The target is a STAS/SEC14 domain-containing protein from Xanthomonadaceae, possibly a single domain of the full protein. Its site spans two helical stretches and an adjoining loop, and the binder is a 112-residue nanobody (VHH).

Target sequence: MAEPTFRIEYQRNGDTLRARFSGDNSALDTLVACWMALAEELRRDPPAALLVVDEMQGAAPDPDELAQFVQSMVGLGFEGVRVAYVEAYALQVPEAEVGEILAREQGFQVRVFGNEAAAAVWLRHGMA

Starting nanobody: EVQLVESGGGLVQAGGSLRLSCVASGISSNLIFAAWYRQPPGNERDWVATIFSSQTYYADSVKGRFTVSRDNAKNTLYLQMNSLEPEDTATYYCWDVTRNIWGQGTLVTVSS

Here is the predicted structure of the unmutated complex.
């Protein structure tokens, strides 16, 4: 029986939830498991802003899989939450930006960044 | 054309059980990534359970009482609902996440 191998570290500061993902692959099943866990934590005390720092290794799922992933997040608590997604690996930023486009088409408020400082500024100022 | 048809809803007393079925018609409808949602009367649609391959996830309100499963040979998704409570009263919808297709729903009414 295969289990997803990942860790999520949470920090809360005011109305912001910060989640740092780490693990050894980014397959669709791991992505779903990781974000399902995040959704559960988010619902415990819903924040206005979510800062995700993604340090997962491995190649991202393809665009069709990313679309399925994004659709699966509907109704789990992310609606109305501003999400800043920080991709730790520069070569994976273009793939993360595909996810951003798909998420915005679903009505989620998501933006991808290459560094956490820029993400934090965006979350503080609430720029679209 | 792919369609999802839910069945198995009805009136049941609190503490009872029902099994809902969602039959997928059309080519290659394996329901590998699918979910159940429910809409209580006069309320918004709430997430109930998700199945992806062998992984299952449940809303806190139904954990331990509901079980989602899939029979690939029949292209059918199931929701086994045990220890039903009046708060479970809703129209239940299955959703093929991969294809973004919803069924028309089946009504479950739980009486006290």
């Amino acid at each position: 029986m295969a289990e997803p191998t990942f860790r999520i570290e949470y920090q809360r500061n005011g109305d912001t939830l910060r989640a740092r993902f780490s693990g050894d692959n980014s397959a669709l099943d791991t992505l779903v498991a990781c974000w399902m866990a995040l959704a559960e934590e988010l619902r415990r005390d819903p924040p206005a802003a979510l800062l995700v720092v993604d340090e997962m290794q491995g190649a991202a799922p393809d665009p069709d899989e990313l679309a399925q992933f994004v659709q699966s997040m509907v109704g789990l608590g992310f609606e109305g939450v501003r999400v800043a997604y920080v991709e730790a690996y520069a070569l994976q930023v273009p793939e993360a930006e595909v996810g951003e486009i798909l998420a915005r088409e679903q009505g989620f408020q998501v933006r991808v960044f290459g560094n956490e400082a820029a993400a934090a500024v965006w979350l503080r100022h609430g720029m679209a | 054309e792919v369609q999802l048809v839910e069945s198995g809803g009805g009136l049941v007393q609190a503490g009872g059980s029902l099994r809902l079925s969602c039959v997928a018609s059309g080519i290659s409808s394996n329901l590998i990534f699918a979910a159940w949602y429910r809409q209580p009367p006069g309320n918004e649609r709430d997430w109930v359970a998700t199945i992806f391959s062998s992984q299952t996830y449940y809303a806190d309100s139904v954990k331990g009482r509901f079980t989602v499963s899939r029979d690939n040979a029949k292209n059918t998704l199931y929701l086994q609902m045990n220890s039903l409570e009046p708060e479970d009263t809703a129209t239940y919808y299955c959703w093929d996440v991969t294809r973004n297709i919803w069924g028309q729903g089946t009504l479950v009414t739980v009486s006290s």

Numbering is sequential along each chain, without an antibody scheme. One helical stretch of the target presents L28, D29, V32, A33, M36 and E40, the other presents Q68, Q71 and S72, and the loop adds V74 and L76. All structures and effects here are model predictions, and none has been tested experimentally. Each round mutates the template, the best nanobody so far.

## Round 1

The F33Y/V97E variant is predicted to be a much weaker binder than the template. In CDR1, F33 lies against target V32, Q68 and S72, while V97 in CDR3 touches Q68, Q71 and S72. Both mutations add polarity at packed positions, but the variant cannot be placed reliably and neither can be singled out.

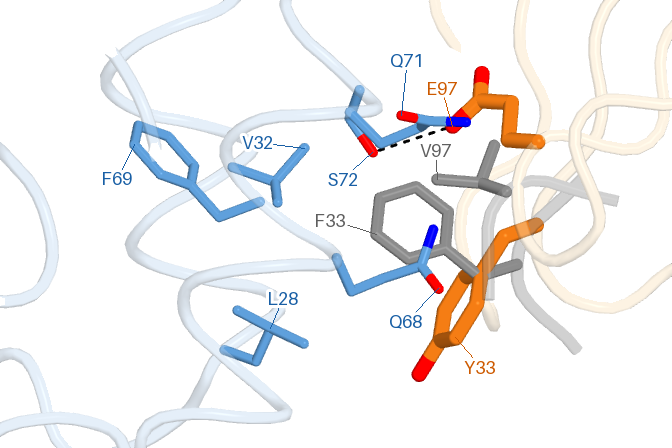
F33Y/V97E near target V32, Q68, Q71 and S72, with old side chains gray, new ones orange and target residues blue. These views use one predicted model apiece and draw its polar contacts as dashes; the text follows the consensus of the predictions, so the two can differ.

## Round 2

With Q55Y/Y57V in CDR2, the modelled association is far weaker. Q55 hydrogen-bonds to the backbone of target D29, and Y57 covers target V32, A33 and M36. No dependable pose emerges; valine may be too short to replace the ring.

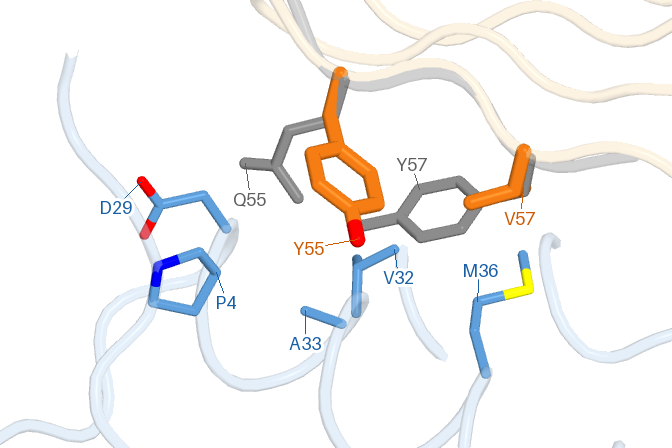
Q55Y/Y57V laid onto the template's pose, near target D29, V32, A33 and M36.

## Round 3

The predicted outcome of W95R is an improvement. In CDR3, W95 only packs against target Q71. Arginine keeps that packing and adds a hydrogen bond to the Q71 backbone, which plausibly explains the gain. W95R enters the template.

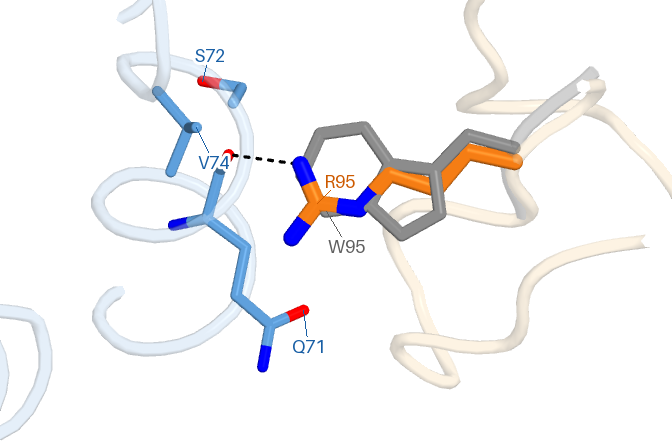
W95R beside target Q71, S72 and V74.

## Round 4

If F33Y is introduced alone, expected binding is severely impaired. The ring's fit against target V32, Q68 and S72 gives way to an uncertain pose. One added hydroxyl is enough, suggesting a snug, nonpolar space.

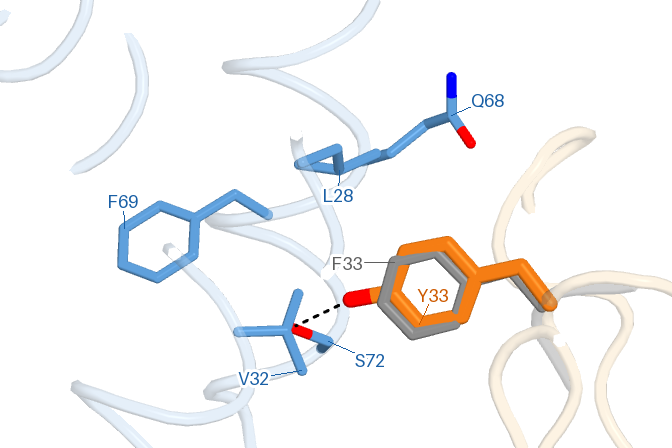
F33Y among target L28, V32, Q68, F69 and S72.

## Round 5

The F33I/T50V variant is a much weaker binder in the model. It replaces both the CDR1 ring and the CDR2 threonine that touches target M36, and yields no trustworthy pose. Both new residues are hydrophobic, so shape or the lost threonine hydroxyl may matter.

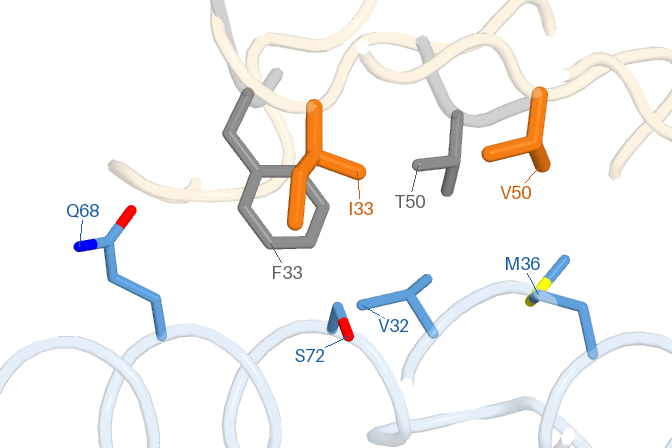
F33I/T50V near target V32, M36, Q68 and S72.

## Round 6

In the F33R variant, predicted binding is far weaker. Arginine finds no lasting contact and the nanobody shifts, separating its Y57 from target V32 and its T98 from target Q68. A flexible, charged chain appears unable to replace the ring's packing.

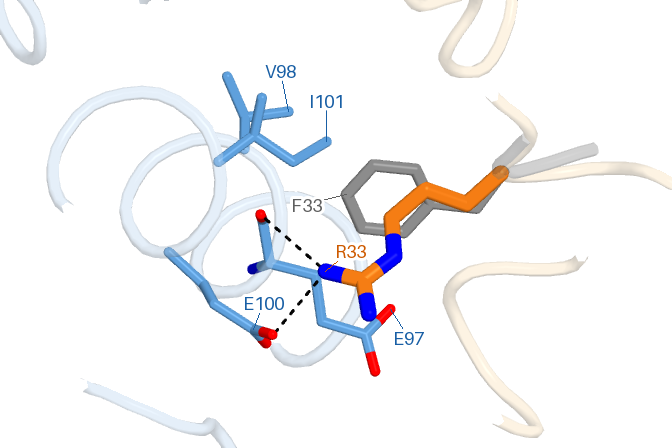
F33R with the old binder laid onto the new pose, near target E97, V98, E100 and I101.

## Round 7

F52Y/R95Q leaves computed binding about the same. In CDR2, tyrosine keeps F52's contacts with target L28 and D29 but loses V32. Q95 only grazes target Q71, without arginine's backbone hydrogen bond. These losses do not explain the even result, and the template stays.

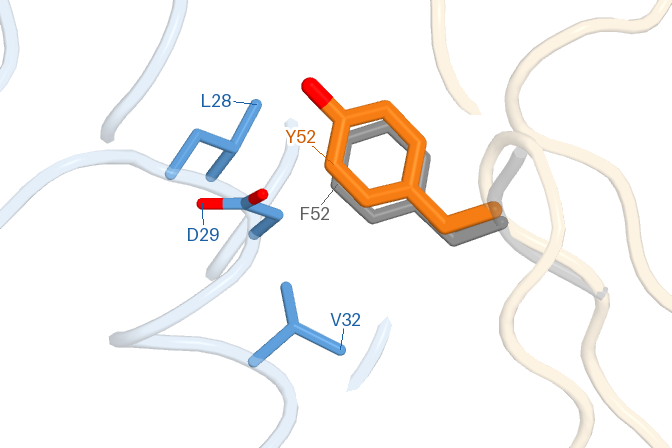
F52Y beside target L28, D29 and V32.

## Round 8

If V97L/T98D is introduced, the prediction is a large impairment. L97 retains target Q71 and S72 but loses Q68. T98 packs against and hydrogen-bonds to Q68, whereas aspartate scarcely reaches it. The lost contacts or the new charge could be responsible.

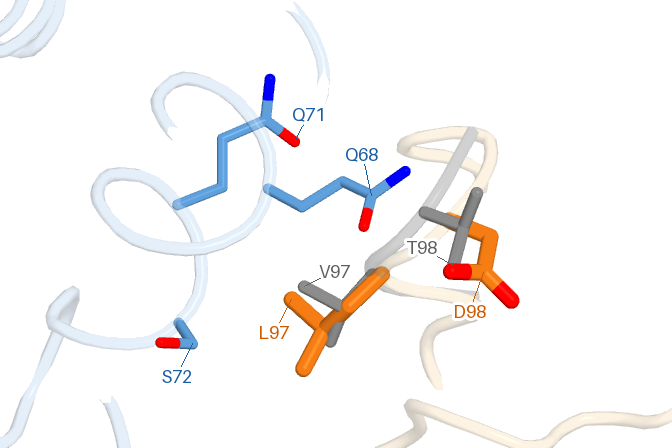
V97L/T98D beside target Q68, Q71 and S72.

## Round 9

The F52P/Q55N variant is predicted to bind much more weakly, with no settled pose. Q55 has no persistent contact in this template, while F52 covers target L28, D29 and V32. Proline, which removes the ring and constrains CDR2, is the likelier cause.

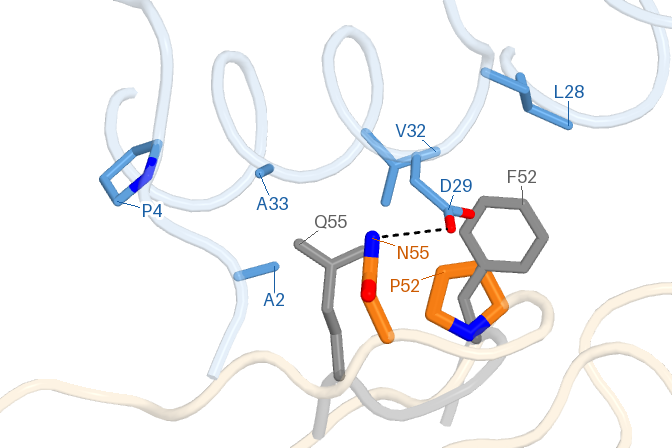
F52P/Q55N near target L28, D29, V32 and A33.

## Round 10

With Y57N/R95K, the modelled association is far weaker and its geometry uncertain. Asparagine offers little to cover target V32, A33 and M36. Lysine keeps the positive charge but may not reproduce arginine's bond to target Q71. Their effects cannot be separated.

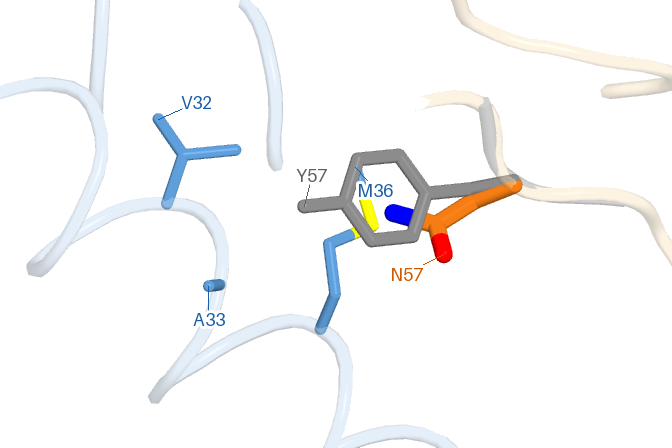
Y57N laid onto the template's pose, near target V32, A33 and M36.

## Round 11

The predicted outcome of R95E is a large loss. Glutamate hydrogen-bonds to target Q71, but arginine's packing and backbone bond disappear. Since the variant carrying neutral Q95 holds level, the negative charge is the probable problem.

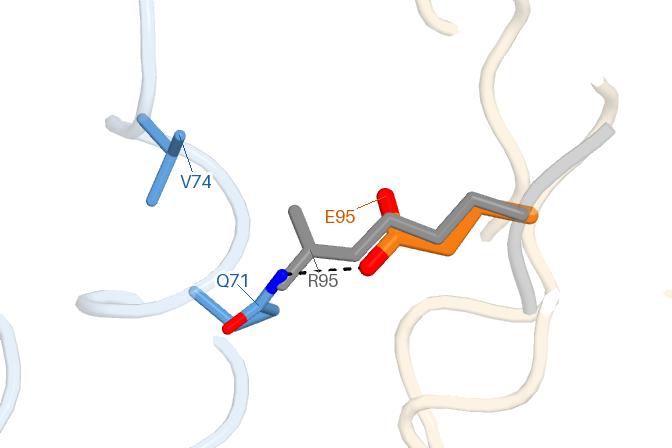
R95E beside target Q71 and V74.

## Round 12

If F52Y/N100I is introduced, expected binding improves. Y52 again touches target L28 and D29 but not V32. In CDR3, isoleucine packs against target Q71 as asparagine did, perhaps with a better nonpolar fit. Neither mutation is tested alone, and both enter the template.

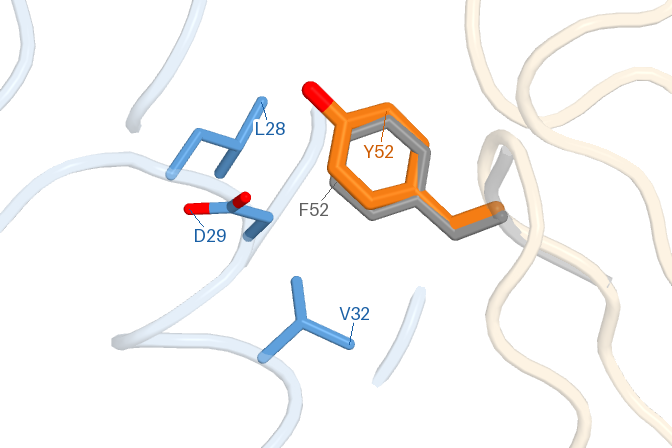
F52Y against target L28, D29 and V32.

## Round 13

The Y52N/Y57M variant is a much weaker binder in the model, with no reliable placement. It removes two rings that together span target L28, D29, V32, A33 and M36. Smaller or more flexible chains probably cover this helix poorly.

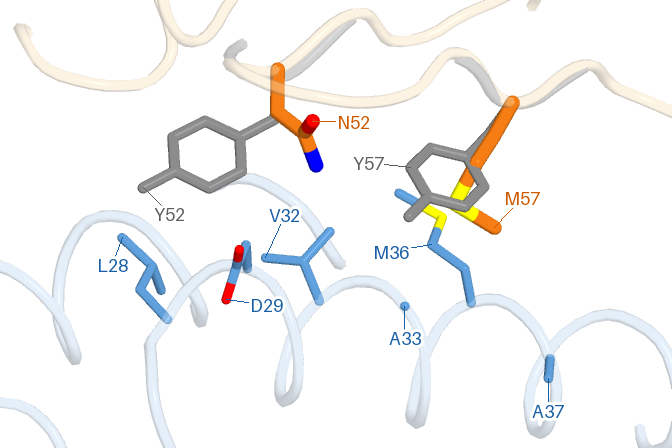
Y52N/Y57M laid onto the template's pose, near target L28, D29, V32, A33 and M36.

## Round 14

In the F33Y/Y52E variant, predicted binding is far weaker and the pose unresolved. Glutamate replaces a ring next to target D29 and could repel it. However, F33Y alone causes a large loss in round 4, so this says little about Y52E.

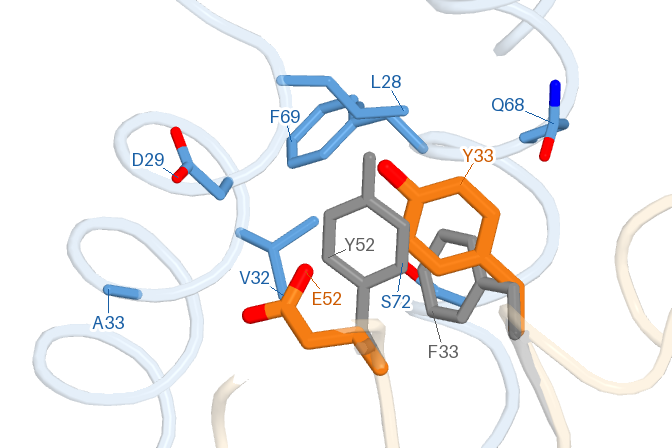
F33Y/Y52E laid onto the template's pose, near target L28, D29, V32, Q68 and S72.

## Round 15

The computed outcome of R95L/V97L is an improvement. L95 trades hydrogen bonds with target Q71 for packing, and L97 keeps target Q71 and S72 but loses Q68, as does the nanobody's T98. Elsewhere, F33 gains target L28, Y52 reaches target V32, and D60 forms a salt bridge with target R43. The pair may seat the whole nanobody better, and both enter the template. V97L's presence here points to T98D as the likelier problem in round 8.

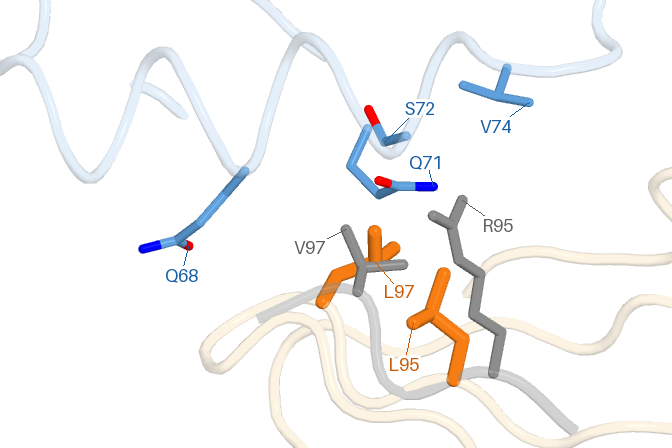
R95L/V97L beside target Q68, Q71, S72 and V74.

## Round 16

If T98L is introduced, modelled binding is severely impaired. T98 only brushes target Q68, yet leucine displaces the pose and ends up grazing target L28, D29 and V32. The nanobody's F33 loses target L28 and Q68, and its Y37 loses a hydrogen bond to the target V74 backbone, despite some new packing elsewhere. Threonine may help shape CDR3, though its contacts do not establish this.

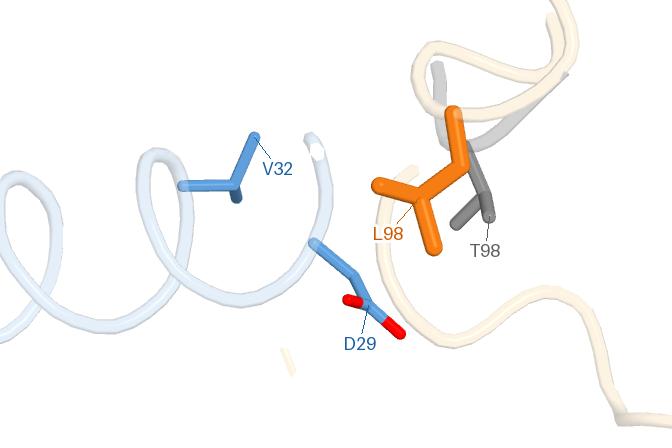
T98L with the old binder laid onto the new pose, near target D29 and V32.

## The resulting design

The best design comes from round 15 and carries F52Y/W95L/V97L/N100I relative to the start. It is predicted to bind far better, with a confidently modelled interface.

Final nanobody: EVQLVESGGGLVQAGGSLRLSCVASGISSNLIFAAWYRQPPGNERDWVATIYSSQTYYADSVKGRFTVSRDNAKNTLYLQMNSLEPEDTATYYCLDLTRIIWGQGTLVTVSS

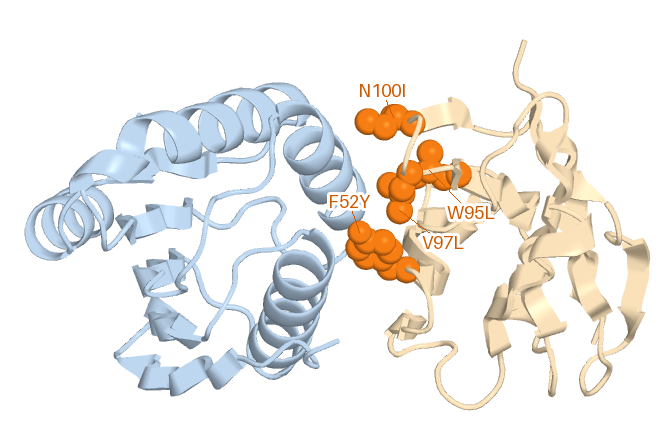
The final complex, with the target pale blue, the nanobody pale orange and side chains that differ from the start as orange spheres.

## What the target wants

The predictions favor aromatic cover over the target helix running from L28 to M36. Nanobody position 33 wants phenylalanine, which bridges target L28 and V32 to Q68 and S72. Position 52 accepts phenylalanine or tyrosine, and position 57 does best with tyrosine, although its replacements are only tested in pairs.

Around target Q71, the favored design packs aliphatic side chains: L95, L97 and I100, the last also reaching target A67. Arginine is a workable alternative at 95, and threonine is preferred at 98.

The remaining anchors are retained from the start. Nanobody T50 touches target M36, W47 covers target M36, G75 and L76, and Y37 bonds to the target V74 backbone. Nanobody D60 and K63 pair with target R43 and E40, respectively.

The predictions argue against replacing F33, even with tyrosine, removing the CDR2 rings, putting leucine at 98, or adding negative charge to CDR3, most clearly at 95.